The surface covered by this antibody had two parts: a helical face, where hydrophobic side chains lay among acidic ones, and a neighbouring loop that offered a phenylalanine and a stretch of accessible backbone. It belonged to the nitrogen regulatory protein P-II from Methanomicrobiales. Every structure and outcome we will consider was predicted by a model, with no experiment to check it.

The target sequence: MKKVEAFVRVEKINDVRNAMKAMGHGSMINYDIWYRGTSREINQYNIESLYDFMPKVKVEMVVEDEHVEEIINILCESAFTGNTGDGKIFIIPVEEAIRIQTRENGDMIL

The starting antibody Fv: VH: QVQLVQSGAEVKKPGSSVKVSCKASGGTINIYLAHWVRQAPGQGLEWIGRILPVGGITNYNQKFKGRATITADKSTSTAYMELSSLRSEDTAVYYCARTAPKPFGLLSYWGQGTLVTVSS VL: QIQLTQSPSSLSASVGDRVTITCSASSSDSDAYWYQQKPGKAPKAWIYYTDKLASGVPSRFSGSGSGTDYTLTISSLQPEDFATYYCQQVQNSLLTFGGGTKVEIK

Modelled complex:
Amino acid sequence: MKKVEAFVRVEKINDVRNAMKAMGHGSMINYDIWYRGTSREINQYNIESLYDFMPKVKVEMVVEDEHVEEIINILCESAFTGNTGDGKIFIIPVEEAIRIQTRENGDMIL
Amino acid sequence: QVQLVQSGAEVKKPGSSVKVSCKASGGTINIYLAHWVRQAPGQGLEWIGRILPVGGITNYNQKFKGRATITADKSTSTAYMELSSLRSEDTAVYYCARTAPKPFGLLSYWGQGTLVTVSS
Amino acid sequence: QIQLTQSPSSLSASVGDRVTITCSASSSDSDAYWYQQKPGKAPKAWIYYTDKLASGVPSRFSGSGSGTDYTLTISSLQPEDFATYYCQQVQNSLLTFGGGTKVEIK
């Protein structure tokens, strides 16, 4: 199982949410963040953005290994504007997932 | 290998509508964008709009907003473009094109094109 | 929605010539994509991410650019390169094609 962390544009979060719900991937956490981009993103924006963070939404999901590539594609296609600063996705291995109510573990609790 | 097969040529009268279909085979296509692009005789490529079939997320060229409707049937892997209030200047070849997971954003697959002729 | 201005709209060149086609965007912020189209055929993917060749594209083709200005270059024009070339970008979730450049062999 993997944790998918995505940093997407604020105006795209509804598209991301709708696409994930339509695929049956409804379990996700999102929250507002301030994000400082890479040197490439800074070089393509005005000089003032070099020192300031920009608003993004962080989306977190824990998914089975077999669904990771599908989730990446949905995130990219639903959050895409074509402009520099569309965001990034990180894929993180998850050692264990545990349901608090039952103490069950593994992919079955997802 | 994805293949796109479009519906056949159509002859329409001004003021009517046309609905062109594009069936995809060979892969998981509902999570990839389906685009519609037209080309009038002797003219360049003109983007009409796109759909992400999962979620039904659409974007349209402003020129066609209000006249073009792009839909998808996920169960048949088919995208549709309907253009209403047809005029003679809508005479064109209509292409569907689709993205692939890699390289991202490239219109990697194109249908054979559908000629729509609008004449009185 | 941005505009992409291709230059020239057409050109004639001899086999072996170096050919350069330009594409200028009204706003900086995106990579350029390029498509080749021969008469009566659907376009073919040619260049992506500004400078990467699509599968099967000969190495005599190259792409470059940044900001608002992008180029497609053919280092040594061949007879099979007779076609129209379109640049393309996506900005603000909207896709735009350039007007095309028709390459003719003298």

H: and L: mark the antibody's heavy and light chains, and residues without a prefix are the target's. Numbering runs sequentially along each chain.

At the start, the heavy chain covered the helices, with H:L33, H:L52, H:T99 and H:F104 gathered around E77. The light chain followed the loop from F80 to T84, and L:D31 formed a salt bridge with R40. Each variant was made from the best design so far, the incumbent, and compared with it.

## Variant 1: H:V54Y/L:V90L

The swaps H:V54Y/L:V90L enlarged two valines, and the variant underperformed the starting design in silico. H:V54, in CDR-H2, had rested against M23, and L:V90, in CDR-L3, against F80 and G82. The variant could not be placed reliably on the target. Crowding at either site was plausible, but the swaps were not separated. The starting design stayed.

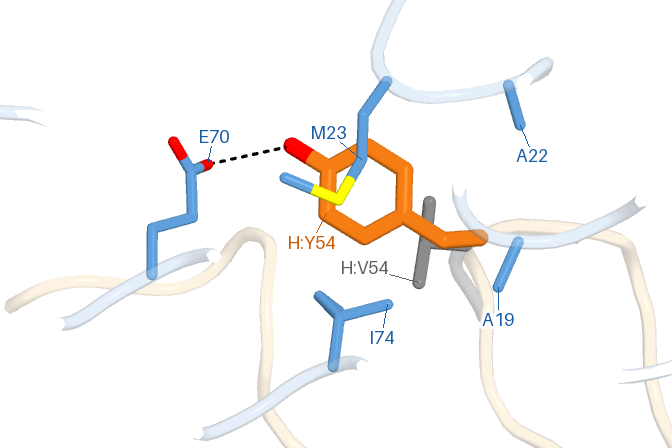
H:V54Y near A19, A22, M23, E70 and I74, with the old side chain gray, the new one orange and target residues blue. Throughout, dashed lines are the polar contacts of just the one model drawn; the text follows the consensus of the predictions, so the two can differ.

## Variant 2: H:G105P

The single swap H:G105P, in CDR-H3, outperformed the incumbent in silico. The glycine had made no consistent contact, whereas the proline lay against F80, and H:L33 gained a hydrogen bond from its backbone to E77. Proline probably helped by offering the aromatic ring a nonpolar partner, and perhaps by stiffening the antibody loop. This variant became the incumbent.

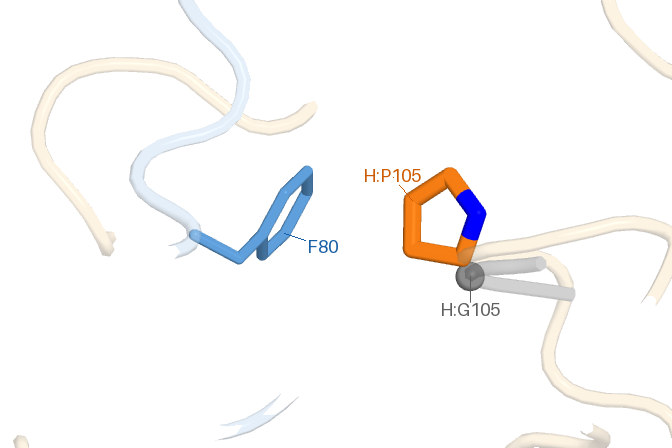
H:G105P beside the target's F80.

## Variant 3: H:I57A/H:T99S

With H:I57A/H:T99S, two side chains became smaller, and the design outperformed the incumbent in silico. In CDR-H2, alanine touched D15 as isoleucine had. In CDR-H3, serine preserved threonine's hydrogen bond to E77. The extra bulk seemed dispensable, although these unchanged contacts explained neither the gain nor which swap supplied it. Both were carried forward.

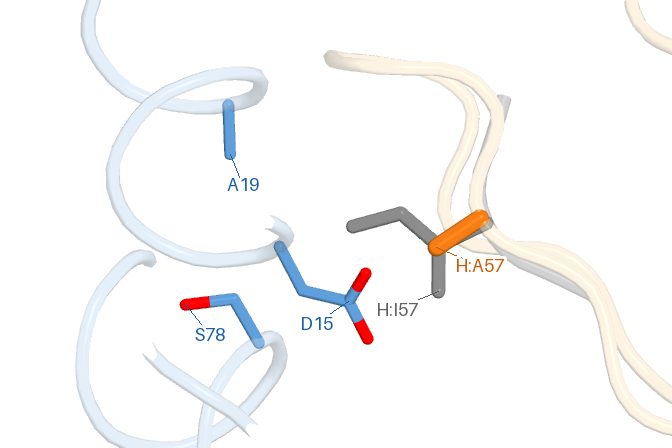
H:I57A with the target's D15, A19 and S78.

## Variant 4: H:L52N/H:F104Y

Next came H:L52N/H:F104Y, which underperformed the incumbent by a wide margin in silico and was dropped. H:L52 had leaned on E77 and S78, while H:F104 had nestled against C76, E77 and F80. No dependable arrangement of the new complex emerged. Both swaps put polar groups into nonpolar contacts, and burying either without a good partner may have been costly.

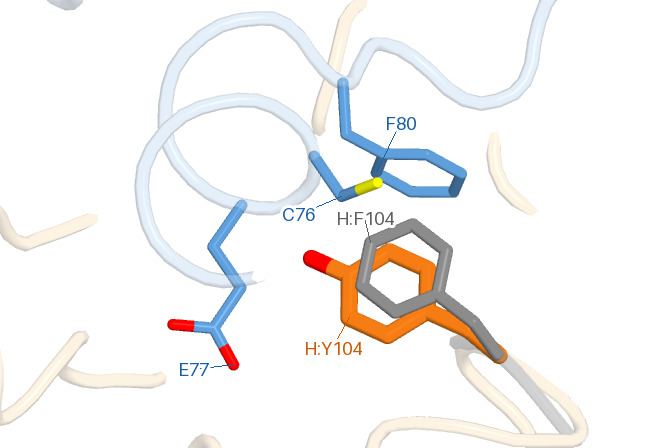
H:F104Y among the target's C76, E77 and F80.

## Variant 5: H:I31L/L:S93R

The pair H:I31L/L:S93R greatly underperformed in silico, so the incumbent stood. H:I31, in CDR-H1, had covered M23 and I74, and the backbone of L:S93 had hydrogen-bonded to that of T81. The variant's position was too uncertain to show what replaced these contacts. Leucine's different branching might have fitted the helices poorly, or arginine might have been too large beside the loop.

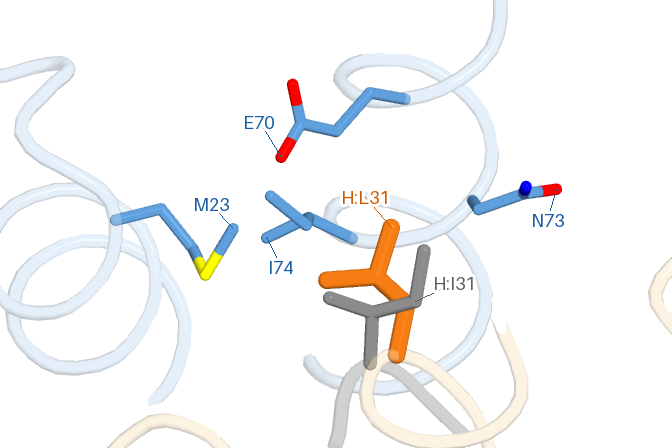
H:I31L, overlaid on the earlier design's pose, with M23, E70, N73 and I74.

## Variant 6: H:L33I

On its own, H:L33I in CDR-H1 underperformed the incumbent severely in silico and was discarded. Isoleucine still touched E77, but the backbone hydrogen bond to it disappeared. H:I31 also lost M23 and I74, and H:Y32 came away from E77. New packing of H:P101 against N73 and L:D29 against T84 did not compensate. Isoleucine branches closer to the backbone than leucine, which may have displaced this stretch of CDR-H1.

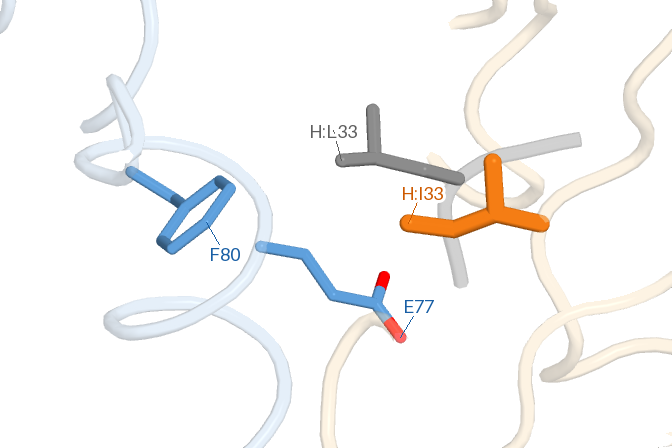
H:L33I next to the target's E77 and F80.

## Variant 7: H:Y32R/L:S93R

Two arginines arrived with H:Y32R/L:S93R, and in silico the variant heavily underperformed the incumbent. H:Y32 had hydrogen-bonded to N73 and rested on E77, while L:S93 had paired with the T81 backbone. The modelling gave no trustworthy picture of the new contacts. A repeated setback cast suspicion on L:S93R, but losing the tyrosine could also have mattered. Neither swap was kept.

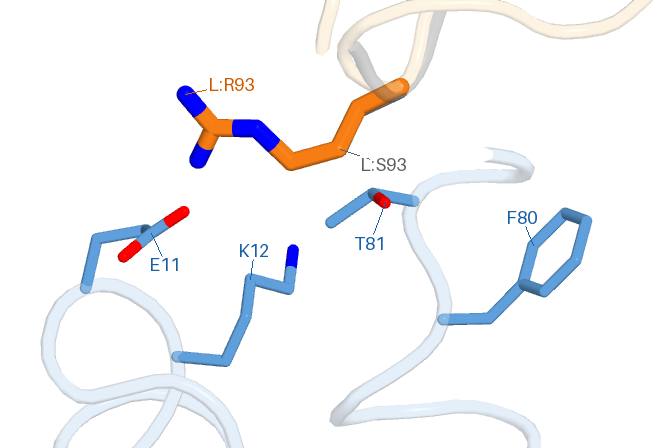
L:S93R, overlaid on the earlier design's pose, with E11, K12, F80 and T81.

## Variant 8: H:R50E/L:S93F

The combination H:R50E/L:S93F underperformed sharply in silico and left the incumbent in place. H:R50, in CDR-H2, had sat near the similarly positive K12, so reversing its charge might have looked helpful. However, the variant had no reliable placement, and thus no evidence of a salt bridge. Arginine may have served another role, or phenylalanine may have disturbed the backbone pairing with T81.

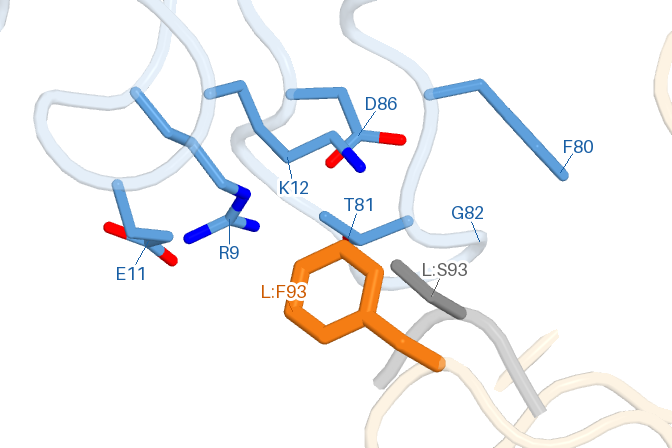
L:S93F, overlaid on the earlier design's pose, with target residues including K12, F80, T81 and G82.

## Variant 9: H:V54W/L:D29T

Carrying H:V54W/L:D29T, the design markedly underperformed the incumbent in silico and was set aside. H:V54 had contacted A19 and M23. L:D29, in CDR-L1, had packed against and hydrogen-bonded to N83 while pairing with the T84 backbone. The new geometry remained unresolved. Like tyrosine earlier, tryptophan may have been too bulky for the helices, though the aspartate's removal was an equally possible cause.

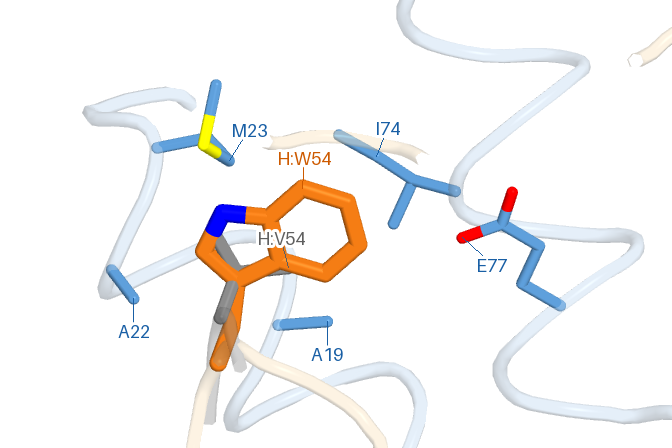
H:V54W with the target's A19, A22, M23, I74 and E77.

## Variant 10: H:L52N/L:S93D

For H:L52N/L:S93D, the result was a large underperformance in silico, and the incumbent held. L:D93 retained the backbone bond to T81, while H:N52 traded leucine's packing on E77 and S78 for a hydrogen bond to E77. H:P101 gained contact with N73, but H:I31 lost M23 and I74, and H:Y32 lost E77. The new bond apparently could not repay the lost packing, although the added charge at L:D93 might also have contributed.

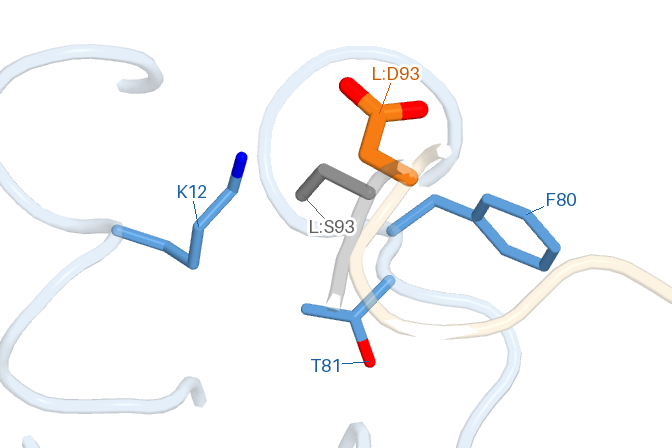
L:S93D near the target's K12, F80 and T81.

## Variant 11: L:D29I/L:V90N

The light-chain swaps L:D29I/L:V90N underperformed the incumbent in silico and were not retained. Where aspartate had engaged N83 and T84, isoleucine found no lasting contact. L:N90 kept F80 but lost G82, and L:S30 no longer hydrogen-bonded to the G82 backbone. Together, the swaps appeared to loosen the light chain's modelled hold on the loop.

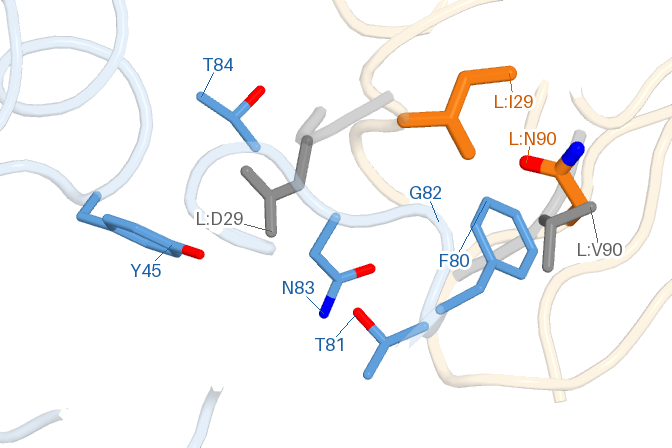
L:D29I/L:V90N with the target's Y45 and residues F80 to T84.

## Variant 12: H:L33S/L:V90T

Introducing hydroxyl groups through H:L33S/L:V90T gave a variant that outperformed the incumbent in silico. H:S33 kept the backbone bond to E77 and replaced leucine's packing with a side-chain hydrogen bond to that glutamate. L:T90, similar in shape to valine, stayed against F80 and G82. H:Y32 lost its packing on E77, and H:V54 lost A19. A small donor suits a carboxylate, making serine an appealing explanation, but its effect was not isolated. Both swaps entered the incumbent.

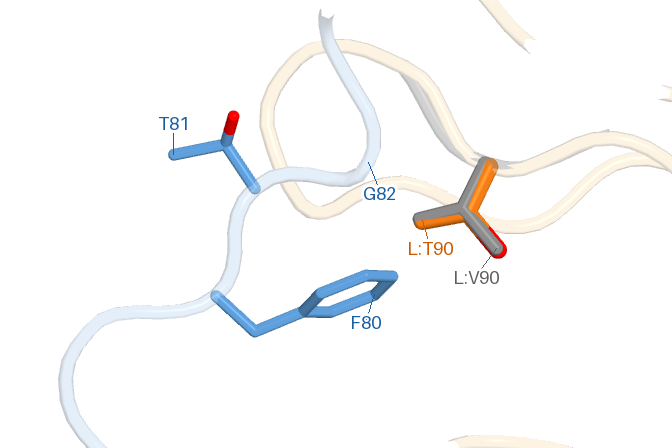
L:V90T beside the target's F80, T81 and G82.

## Variant 13: H:P101W/L:S30N

The variant H:P101W/L:S30N underperformed in silico, leaving the incumbent unchanged. In CDR-H3, proline had only grazed N73, whereas tryptophan lay against I72 and N73. Meanwhile, L:N30 lost serine's bond to the G82 backbone and merely brushed the loop, and L:D29 lost its contacts with N83 and T84. Those losses probably outweighed any benefit from the tryptophan.

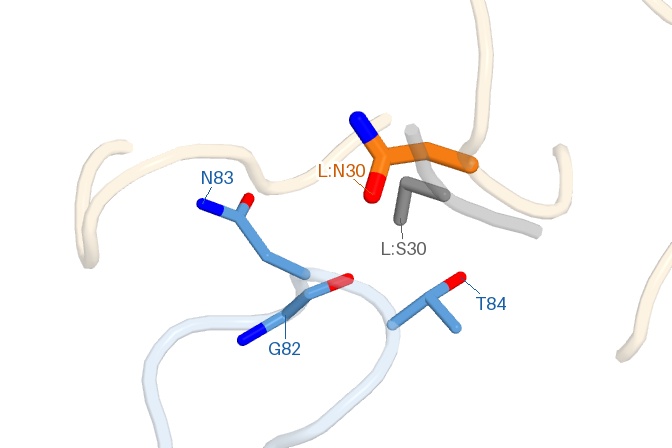
L:S30N with the target's G82, N83 and T84.

## Variant 14: H:Y32D/H:A57R

When H:Y32D/H:A57R added two charged residues, the design underperformed the incumbent greatly in silico and was dropped. H:Y32 had hydrogen-bonded to N73, and H:A57 had touched D15. Arginine could in principle have paired with D15, but no convincing model of the complex supported that. Its bulk, or an aspartate near the acidic E77, may have been unfavorable.

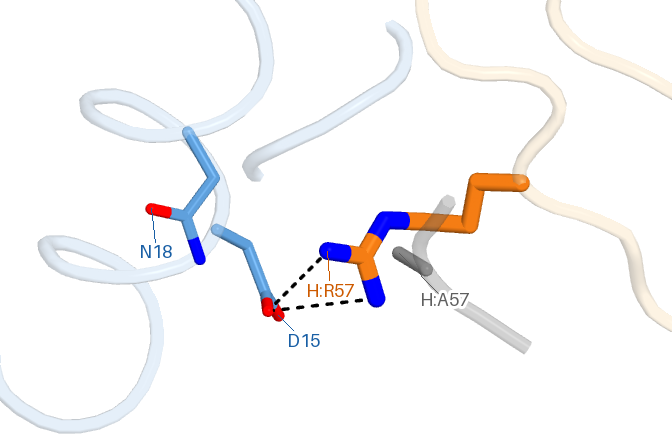
H:A57R near the target's D15 and N18.

## Variant 15: L:Q91Y

The CDR-L3 swap L:Q91Y roughly matched the incumbent in silico. Glutamine had skimmed T81 and N83. Tyrosine settled against N83, but L:D29 lost its hydrogen bond to that residue. The gain and loss may have cancelled, and the swap was not adopted.

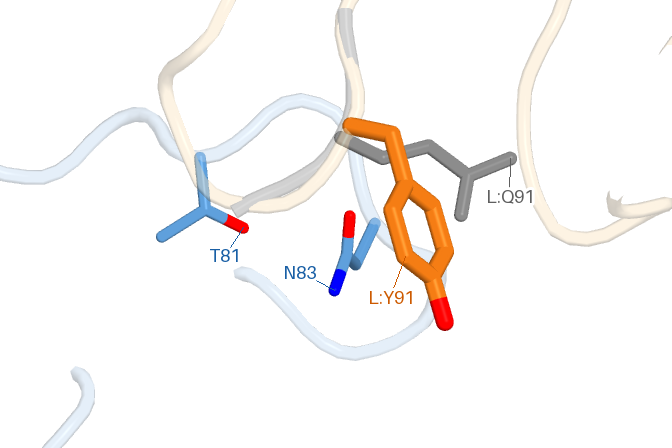
L:Q91Y beside the target's T81 and N83.

## What the target favored

The best design was variant 12, which carried H:L33S/H:I57A/H:T99S/H:G105P/L:V90T. It far outperformed the start in silico, and its interface was predicted with confidence.

Its sequence: VH: QVQLVQSGAEVKKPGSSVKVSCKASGGTINIYSAHWVRQAPGQGLEWIGRILPVGGATNYNQKFKGRATITADKSTSTAYMELSSLRSEDTAVYYCARSAPKPFPLLSYWGQGTLVTVSS VL: QIQLTQSPSSLSASVGDRVTITCSASSSDSDAYWYQQKPGKAPKAWIYYTDKLASGVPSRFSGSGSGTDYTLTISSLQPEDFATYYCQQTQNSLLTFGGGTKVEIK

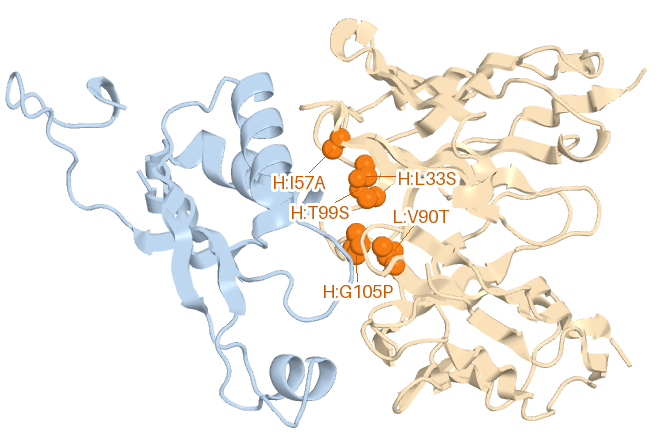
The final complex, with the target pale blue, the antibody pale orange and side chains that differ from the start as orange spheres.

On the helices, the predictions favored surrounding E77 with small hydrogen-bond donors, H:S33 and H:S99, backed by the nonpolar H:L52 and H:F104, with H:R50 bonding to its backbone. They also favored keeping the aliphatic H:I31 and H:V54 against M23, H:Y32 at N73, and a small H:A57 beside D15.

Along the loop, the preferred design met F80 with H:F104, H:P105 and the compact, branched L:T90. Short polar residues, L:D29, L:S30, L:N92 and L:S93, supplied hydrogen bonds, largely to the target's backbone, while the acidic L:D31 paired with R40.

The clearest thing to avoid was isoleucine at H:33. The other warnings came from paired swaps and were less certain: aromatics at H:54, added polarity at H:52 or H:104, charge at H:32, and bulky or charged residues at L:93. Overall, the predictions favored compact side chains that preserved the bonds to E77 and the loop backbone over new contacts made at their expense.